# Fitting a minibinder to a lipocalin-like protein

This site on a lipocalin-like protein from Tenacibaculum poses a problem of mixed chemistry. Its strands present aliphatic and aromatic side chains, with acidic and basic residues close by. A binder has to cover the nonpolar surface while leaving each charged group with either a partner or access to water. The binder here is a helical protein of 63 residues. All structures and changes in binding described below are computed predictions, not measurements.

Target sequence: MKYKILTFLFFTTLSVISQKKTINKSDIYGCWTDSFEEYSNESNFKVFRPCNYDKIPPARFRYRFEIKKNGEFQWLEMAENDGHYMRKGTWTYDSKSKTLSVFNKKKNKVKDLVIINMIKGMLTLEKN

Starting binder: QDPDKLTEAEVRALMLQVLKEMGLSPSKDDEKRFRFVYRISQLPPFEKEDIIELIRGIFARLQ

Backbone model:
Amino acid sequence: MKYKILTFLFFTTLSVISQKKTINKSDIYGCWTDSFEEYSNESNFKVFRPCNYDKIPPARFRYRFEIKKNGEFQWLEMAENDGHYMRKGTWTYDSKSKTLSVFNKKKNKVKDLVIINMIKGMLTLEKN
Amino acid sequence: QDPDKLTEAEVRALMLQVLKEMGLSPSKDDEKRFRFVYRISQLPPFEKEDIIELIRGIFARLQ
Repeated sequence: MKYKILTFLFFTTLSVISQKKTINKSDIYGCWTDSFEEYSNESNFKVFRPCNYDKIPPARFRYRFEIKKNGEFQWLEMAENDGHYMRKGTWTYDSKSKTLSVFNKKKNKVKDLVIINMIKGMLTLEKN
Repeated sequence: QDPDKLTEAEVRALMLQVLKEMGLSPSKDDEKRFRFVYRISQLPPFEKEDIIELIRGIFARLQ
């Protein structure tokens, strides 16, 4: 009986933490940059940081996107001529599935961003 | 080993605990999920409670 007290306390504290969290539109607005140093190529997930995150190392190409309040979505693409440019489109967000859908100028869906978590400025997305 | 960081065994135990709480069975895909969670758990400034919340977010996609 006495030997189970420590194990019981551990499980009870974990149970209290299991409450659901929502991620609202207002939590995800802003500019997000790919922090590929913080995850592996084999991972099922990607990590993004705010574009002004000061610990991002230099890179030849670093993907980024911006989620704007006005419904505009912008993302970086590499041109075949070694240039970079920002594409523009629109976005919608489904809070039940935590999925942000991105549409091009022709209103075709170009991608879904499935949000796993946002903690302490780290945005975790499911990898496509 | 940094004594302030979760060990691999501790992260695995947290993942099993969350699976149990959510009524989910372990799967073969859990090893890749573990590798990601463990790597994140080694980064400052994440605490144990942050890692539990990350694990919950991961497994919520499976419900």

In the starting model, binder helix 2 sets F36 against target Y39, F45, V47 and T124, with further contacts from R33, R39 and I40. The following loop contributes P45 and F46, and helix 3 adds D50, E53, L54, I58 and R61.

Residues belong to the binder unless marked as the target's. Each trial is made from and compared with the reference, the best design so far.

## Trial 1: A9E

A9, in helix 1, has no consistent contact with the target. What does an acidic side chain do here?

Result: The variant ranks about the same as the starting design, which remains the reference. E9 finds no steady partner either.

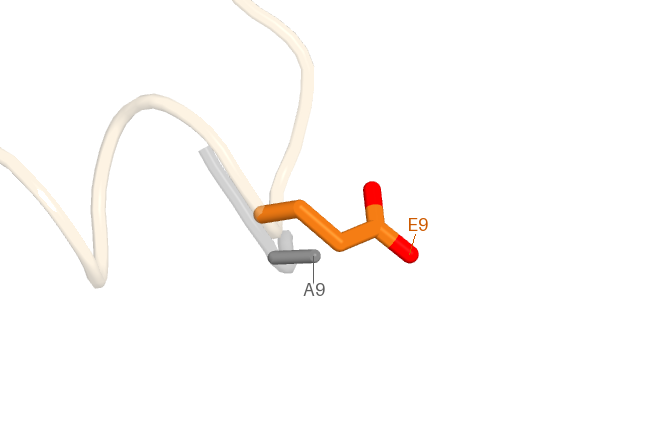
A9E, with the old side chain gray and the new one orange; target residues, blue in these close-ups, are too distant to appear here. These views use one predicted model apiece and draw its polar contacts as dashes; the text goes by what most predictions agree on, which may be fewer bonds.

## Trial 2: R56Q

R56, in helix 3, grazes target S18. What happens when neutral, polar glutamine replaces it?

Result: The prediction is essentially level, and R56 stays. Q56 brushes target I17, Q19 and K20, so one marginal contact seems to be traded for others.

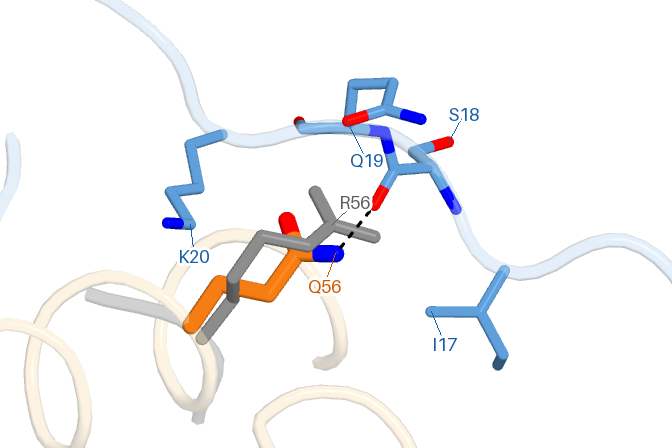
R56Q beside target I17, S18, Q19 and K20.

## Trial 3: R56F

How does an aromatic ring compare with the same arginine and its light contact with target S18?

Result: It ranks about the same and is not kept. F56 rests more fully against target S18, but a small polar residue probably offers a ring little nonpolar surface to bury.

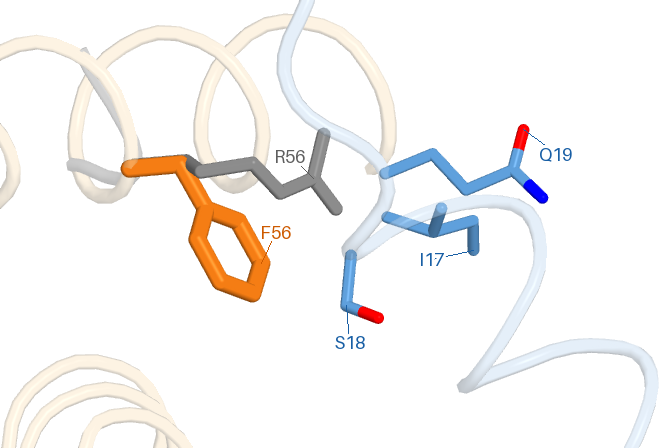
R56F with target I17, S18 and Q19.

## Trial 4: I52V

I52, in helix 3, makes no lasting target contact. Does shortening it by one carbon to valine matter?

Result: The ranking hardly moves, and the reference stands. V52 also stays out of steady contact, and the helix appears to tolerate either branched side chain.

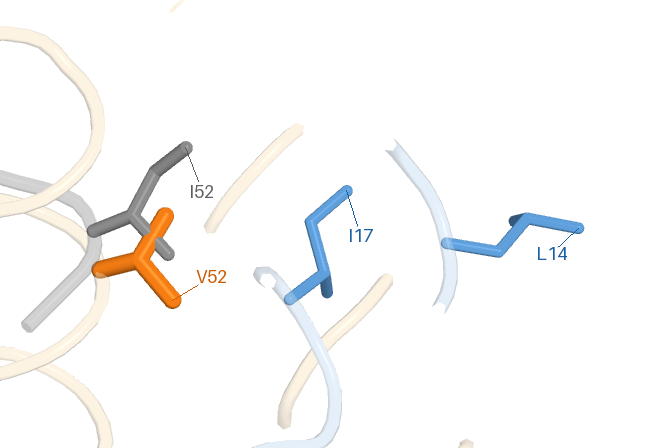
I52V near target L14 and I17.

## Trial 5: D4N

D4 lies in the loop before helix 1, with no regular target partner. What follows when asparagine removes its charge but keeps its approximate shape?

Result: D4N comes out ahead in the prediction and becomes the reference. N4 has no regular target partner either, so the contacts do not explain the gain.

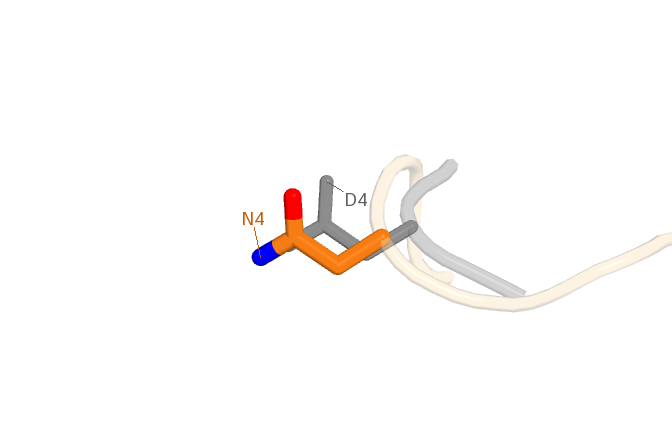
D4N, with no target residue near enough to be drawn.

## Trial 6: F46W

F46, in the loop between helices 2 and 3, lies against target I119, K120 and M122. How does the larger ring system of tryptophan fare?

Result: The variant ranks far worse, so F46 stays. The binder can no longer be placed reliably on the target. Phenylalanine plausibly fits the two nonpolar side chains and the lysine's carbon stem in a way that the bulkier indole cannot.

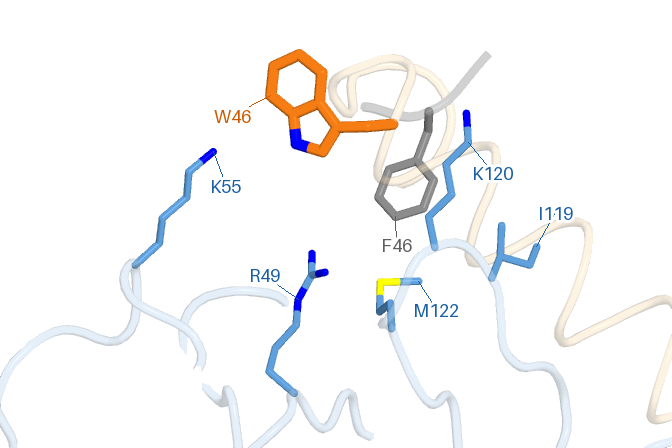
F46W laid onto the earlier design's pose, with target R49, K55, I119, K120 and M122.

## Trial 7: F46K and R56N

In the reference, F46 covers target I119, K120 and M122, while R56 rests against target S18. What is the effect of lysine at 46 together with asparagine at 56?

Result: The pair falls far behind in the prediction and is dropped. No dependable binding arrangement emerges. F46K is the likelier cause, since it removes a ring and puts a positive charge near target K120, and position 56 has tolerated other changes. Neither substitution is tested alone, however.

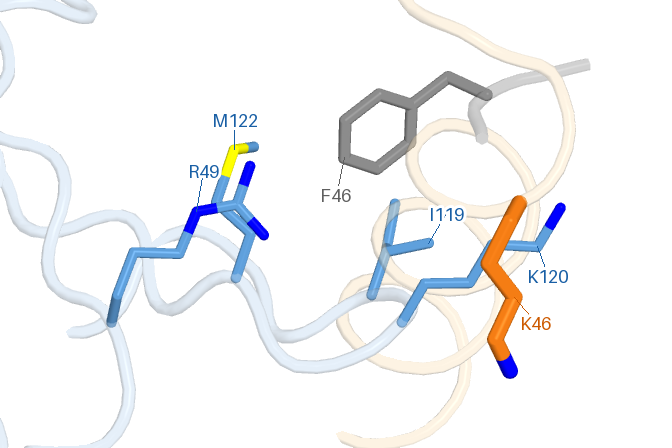
F46K superimposed on the earlier design's pose, with target R49, I119, K120 and M122.

## Trial 8: P45E and K48R

Loop residue P45 hydrogen-bonds through its backbone to target K120, while K48 in helix 3 has no steady partner on the target. What do glutamate at 45 and arginine at 48 do together?

Result: This design ranks better, and both substitutions join D4N in the reference. E45 keeps the backbone hydrogen bond and adds a salt bridge to target R49. R48 makes no steady target contact, and L54 loses its packing against target N117. The new charge pair is a plausible source of the gain, but the effects of the two substitutions cannot be separated.

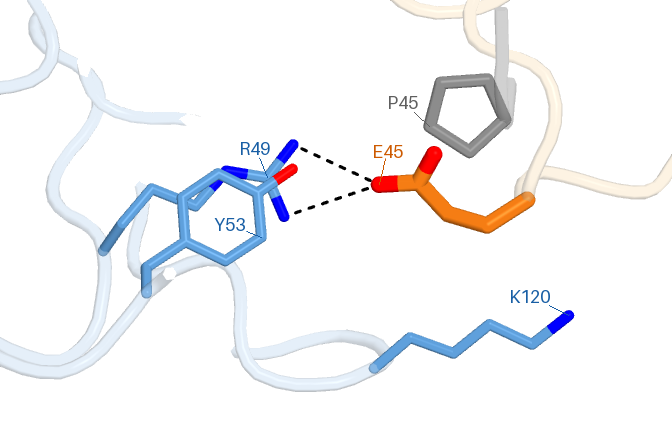
P45E with target R49, Y53 and K120.

## Trial 9: I55M

I55, in helix 3, has no persistent contact with the target. What happens when flexible, unbranched methionine takes its place?

Result: I55M ranks far worse and is set aside. The binder's position on the target becomes uncertain, which the interface contacts do not explain. Isoleucine may support the binder's own fold.

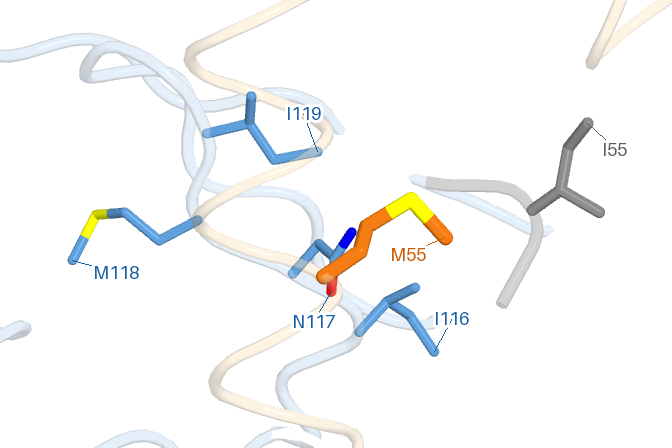
I55M laid onto the earlier design's pose, near target I116, N117, M118 and I119.

## Trial 10: Q17E

Q17, in helix 1, does not consistently meet the target. Does turning its amide into a carboxylate make a difference?

Result: The two designs come out roughly even, and Q17 stays. E17 gains no steady contact, suggesting that the charge has little bearing on the interface.

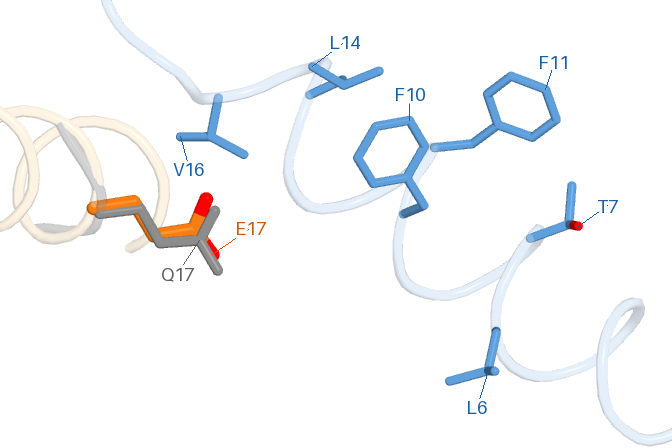
Q17E with target residues including F10, F11, L14 and V16.

## Trial 11: L54N

L54, in helix 3, now only skims target N117, I119 and T124. How does asparagine, similar in size but polar, compare?

Result: The prediction puts L54N far behind, and leucine is retained. The variant has no trustworthy placement on the target. An amide may be costly to shield from water beside target I119, or leucine may stabilize helix 3, as it favors helices more than asparagine does. Light contact evidently need not mean a dispensable residue.

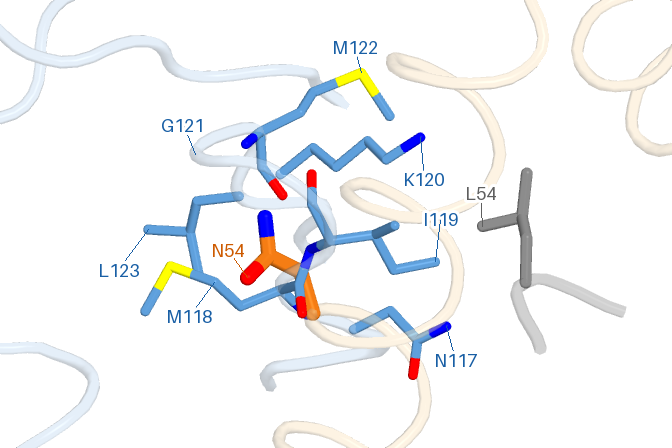
L54N overlaid on the earlier design's pose, beside target N117 through L123.

## Trial 12: E10I

E10, in helix 1, lacks a steady target contact. What comes of replacing it with nonpolar isoleucine?

Result: There is no clear change in rank, and the reference holds. I10 makes no steady contact itself. Elsewhere, L54 regains packing with target N117 while E53 loses packing with target K21.

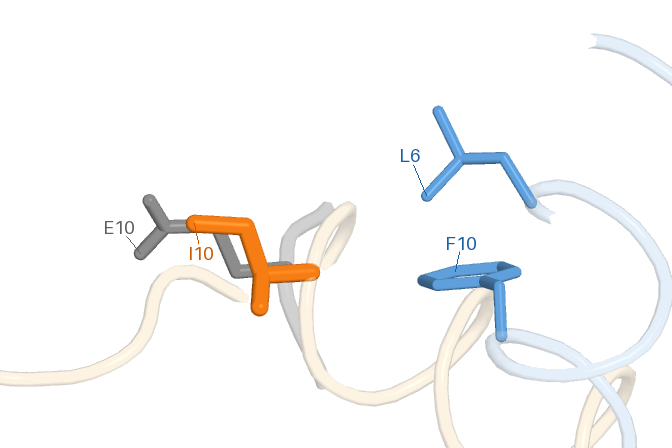
E10I near target L6 and F10.

## Trial 13: A13S and Q17E

Neither A13 nor Q17 in helix 1 regularly touches the target. What if serine adds a hydroxyl at 13 while glutamate adds a charge at 17?

Result: The pair ties approximately with the reference and is not carried forward. Neither new residue engages the target steadily, in keeping with the outcome for Q17E alone.

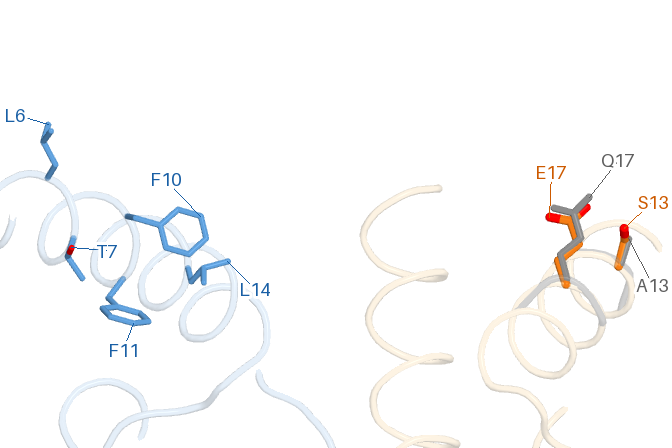
A13S and Q17E with target L6, T7, F10, F11 and L14.

## Trial 14: E10D

E10 has no lasting partner on the target. How does aspartate, with the same charge on a shorter side chain, perform?

Result: It ranks about the same, so E10 remains. D10 also lacks a target partner, and the position seems indifferent to the changes in length and charge tried.

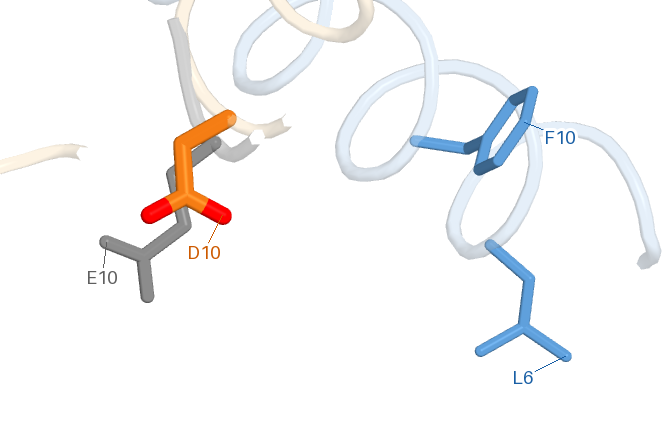
E10D alongside target L6 and F10.

## Trial 15: E10D and D50T

E10 makes no steady target contact, whereas D50 in helix 3 sits against target I119 and K120 and forms a salt bridge with that lysine. What happens with aspartate at 10 and threonine at 50?

Result: This variant ranks far worse and is discarded. Its binding geometry cannot be modelled with confidence. Because E10D alone is neutral against the same reference, the loss points to D50T. Threonine cannot form the salt bridge, which is a likely reason, although its branching may also disfavor the helix.

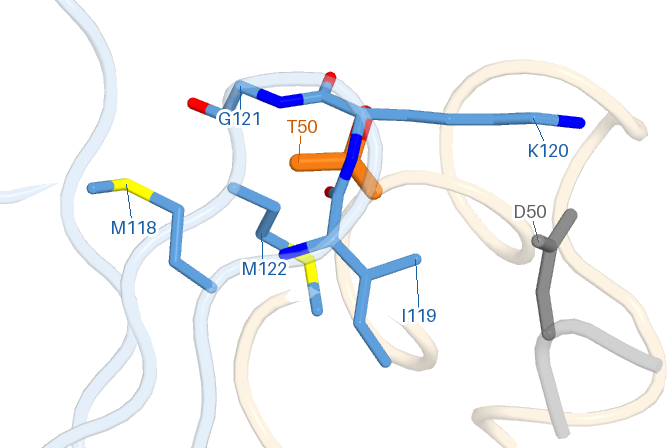
D50T laid onto the earlier design's pose, with target M118 through M122.

## Trial 16: E53Q

E53, in helix 3, contacts target K21 and I119, with a salt bridge to the lysine and a backbone hydrogen bond to target N117. What does neutral glutamine change?

Result: The prediction stays about level, and E53 is kept. Q53 retains only the backbone hydrogen bond, while I58 gains packing against target I116. That gain may compensate, or the salt bridge may be worth little, as is common for charge pairs exposed to water.

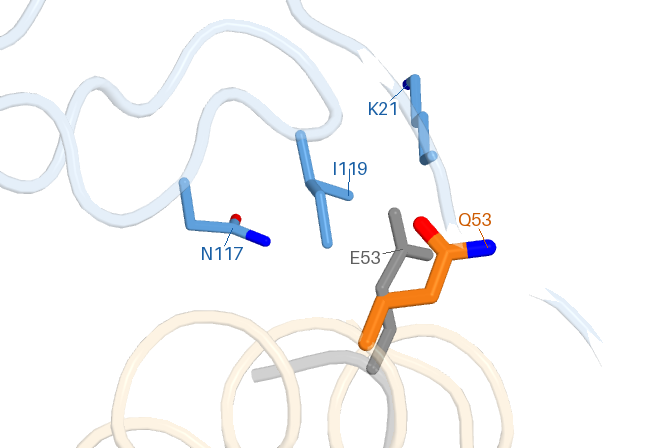
E53Q with target K21, N117 and I119.

## Trial 17: E47G

E47, in the loop before helix 3, makes glancing contact with target K120. What is the effect of removing its side chain with glycine?

Result: E47G comes out ahead in the prediction and enters the reference. G47 still only brushes target K120. L54 recovers its packing against target N117, and E53 loses packing against target K21. The same shifts accompany the neutral E10I, so they hardly explain the gain. Glycine may instead let the loop adopt a more comfortable backbone shape.

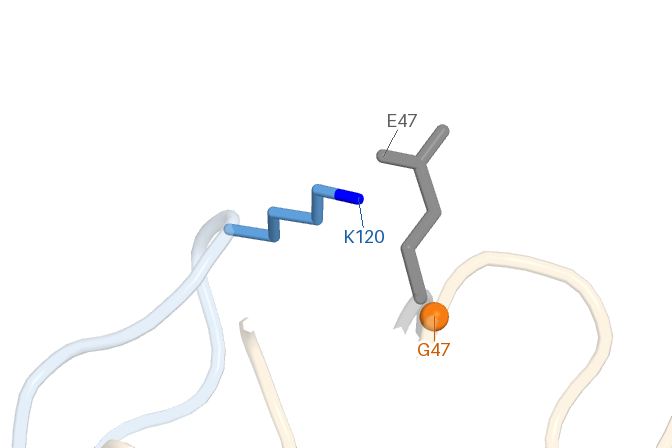
E47G beside target K120.

## Trial 18: I40L and R56Q

I40, in helix 2, leans on target M122, and R56 lightly touches target S18. How do leucine at 40 and glutamine at 56 fare together?

Result: The variant ranks about even with the reference, and neither substitution is kept. L40 reaches target V47 as well as M122, Q56 grazes target V16, and R33 loses its packing against target F45. The gained and lost contacts may offset each other.

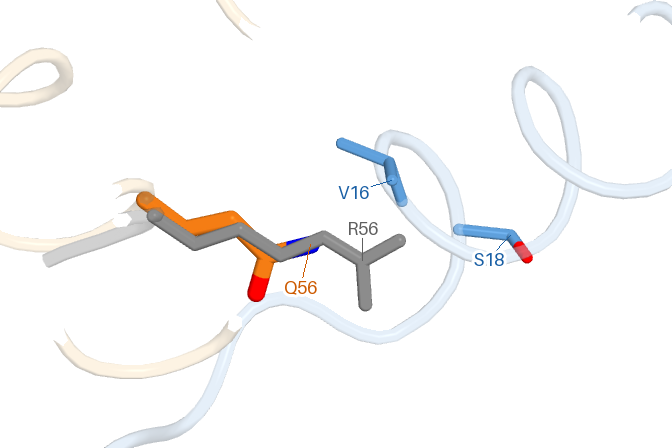
R56Q with target V16 and S18.

## The final design

The best design overall is the one from trial 17, carrying D4N, P45E, E47G and K48R. It ranks far better than the starting binder, and its interface is predicted with confidence.

Final binder: QDPNKLTEAEVRALMLQVLKEMGLSPSKDDEKRFRFVYRISQLPEFGREDIIELIRGIFARLQ

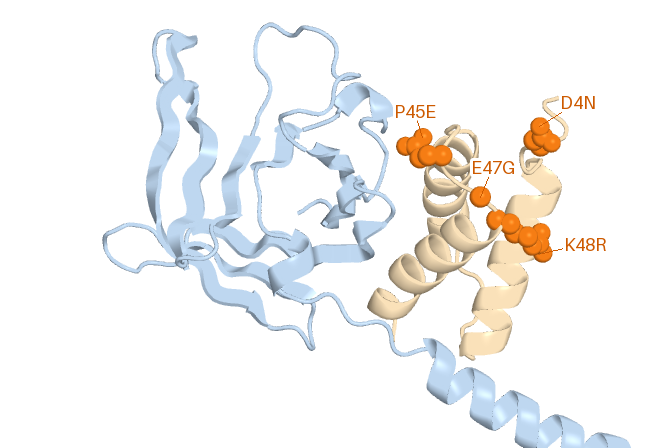
The whole final complex, with the target pale blue, the binder pale orange and the side chains that differ from the start as orange spheres.

## What this target wants from a binder

The predictions favor nonpolar cover for the target's strands. They prefer phenylalanine at 46, against target I119 and M122, and leucine at 54, beside target N117. F36 covers target Y39, F45, V47 and T124, I58 meets target F45, and an aliphatic residue at 40 meets target M122. R33 also lies against target F45, R39 hydrogen-bonds to the backbone of target E37, and R61 pairs with target E126. Positions 33, 36, 39, 58 and 61 are never varied, so their importance is inferred from contacts alone.

Around that surface, the favored design sets acids against the target's bases. The strongest case is D50 with target K120. E45 with target R49 belongs to a gain shared with K48R, whereas the charge at 53 appears optional. The predictions also favor glycine at 47 and asparagine at 4, for reasons the contacts leave open.

The changes to avoid, by these predictions, are a bulkier ring or probably a positive charge at 46, threonine in place of the acid at 50, a polar amide at 54, and methionine in place of I55. The substitutions tried at 9, 10, 13, 17 and 52, and glutamine or phenylalanine at 56, make little difference to predicted binding.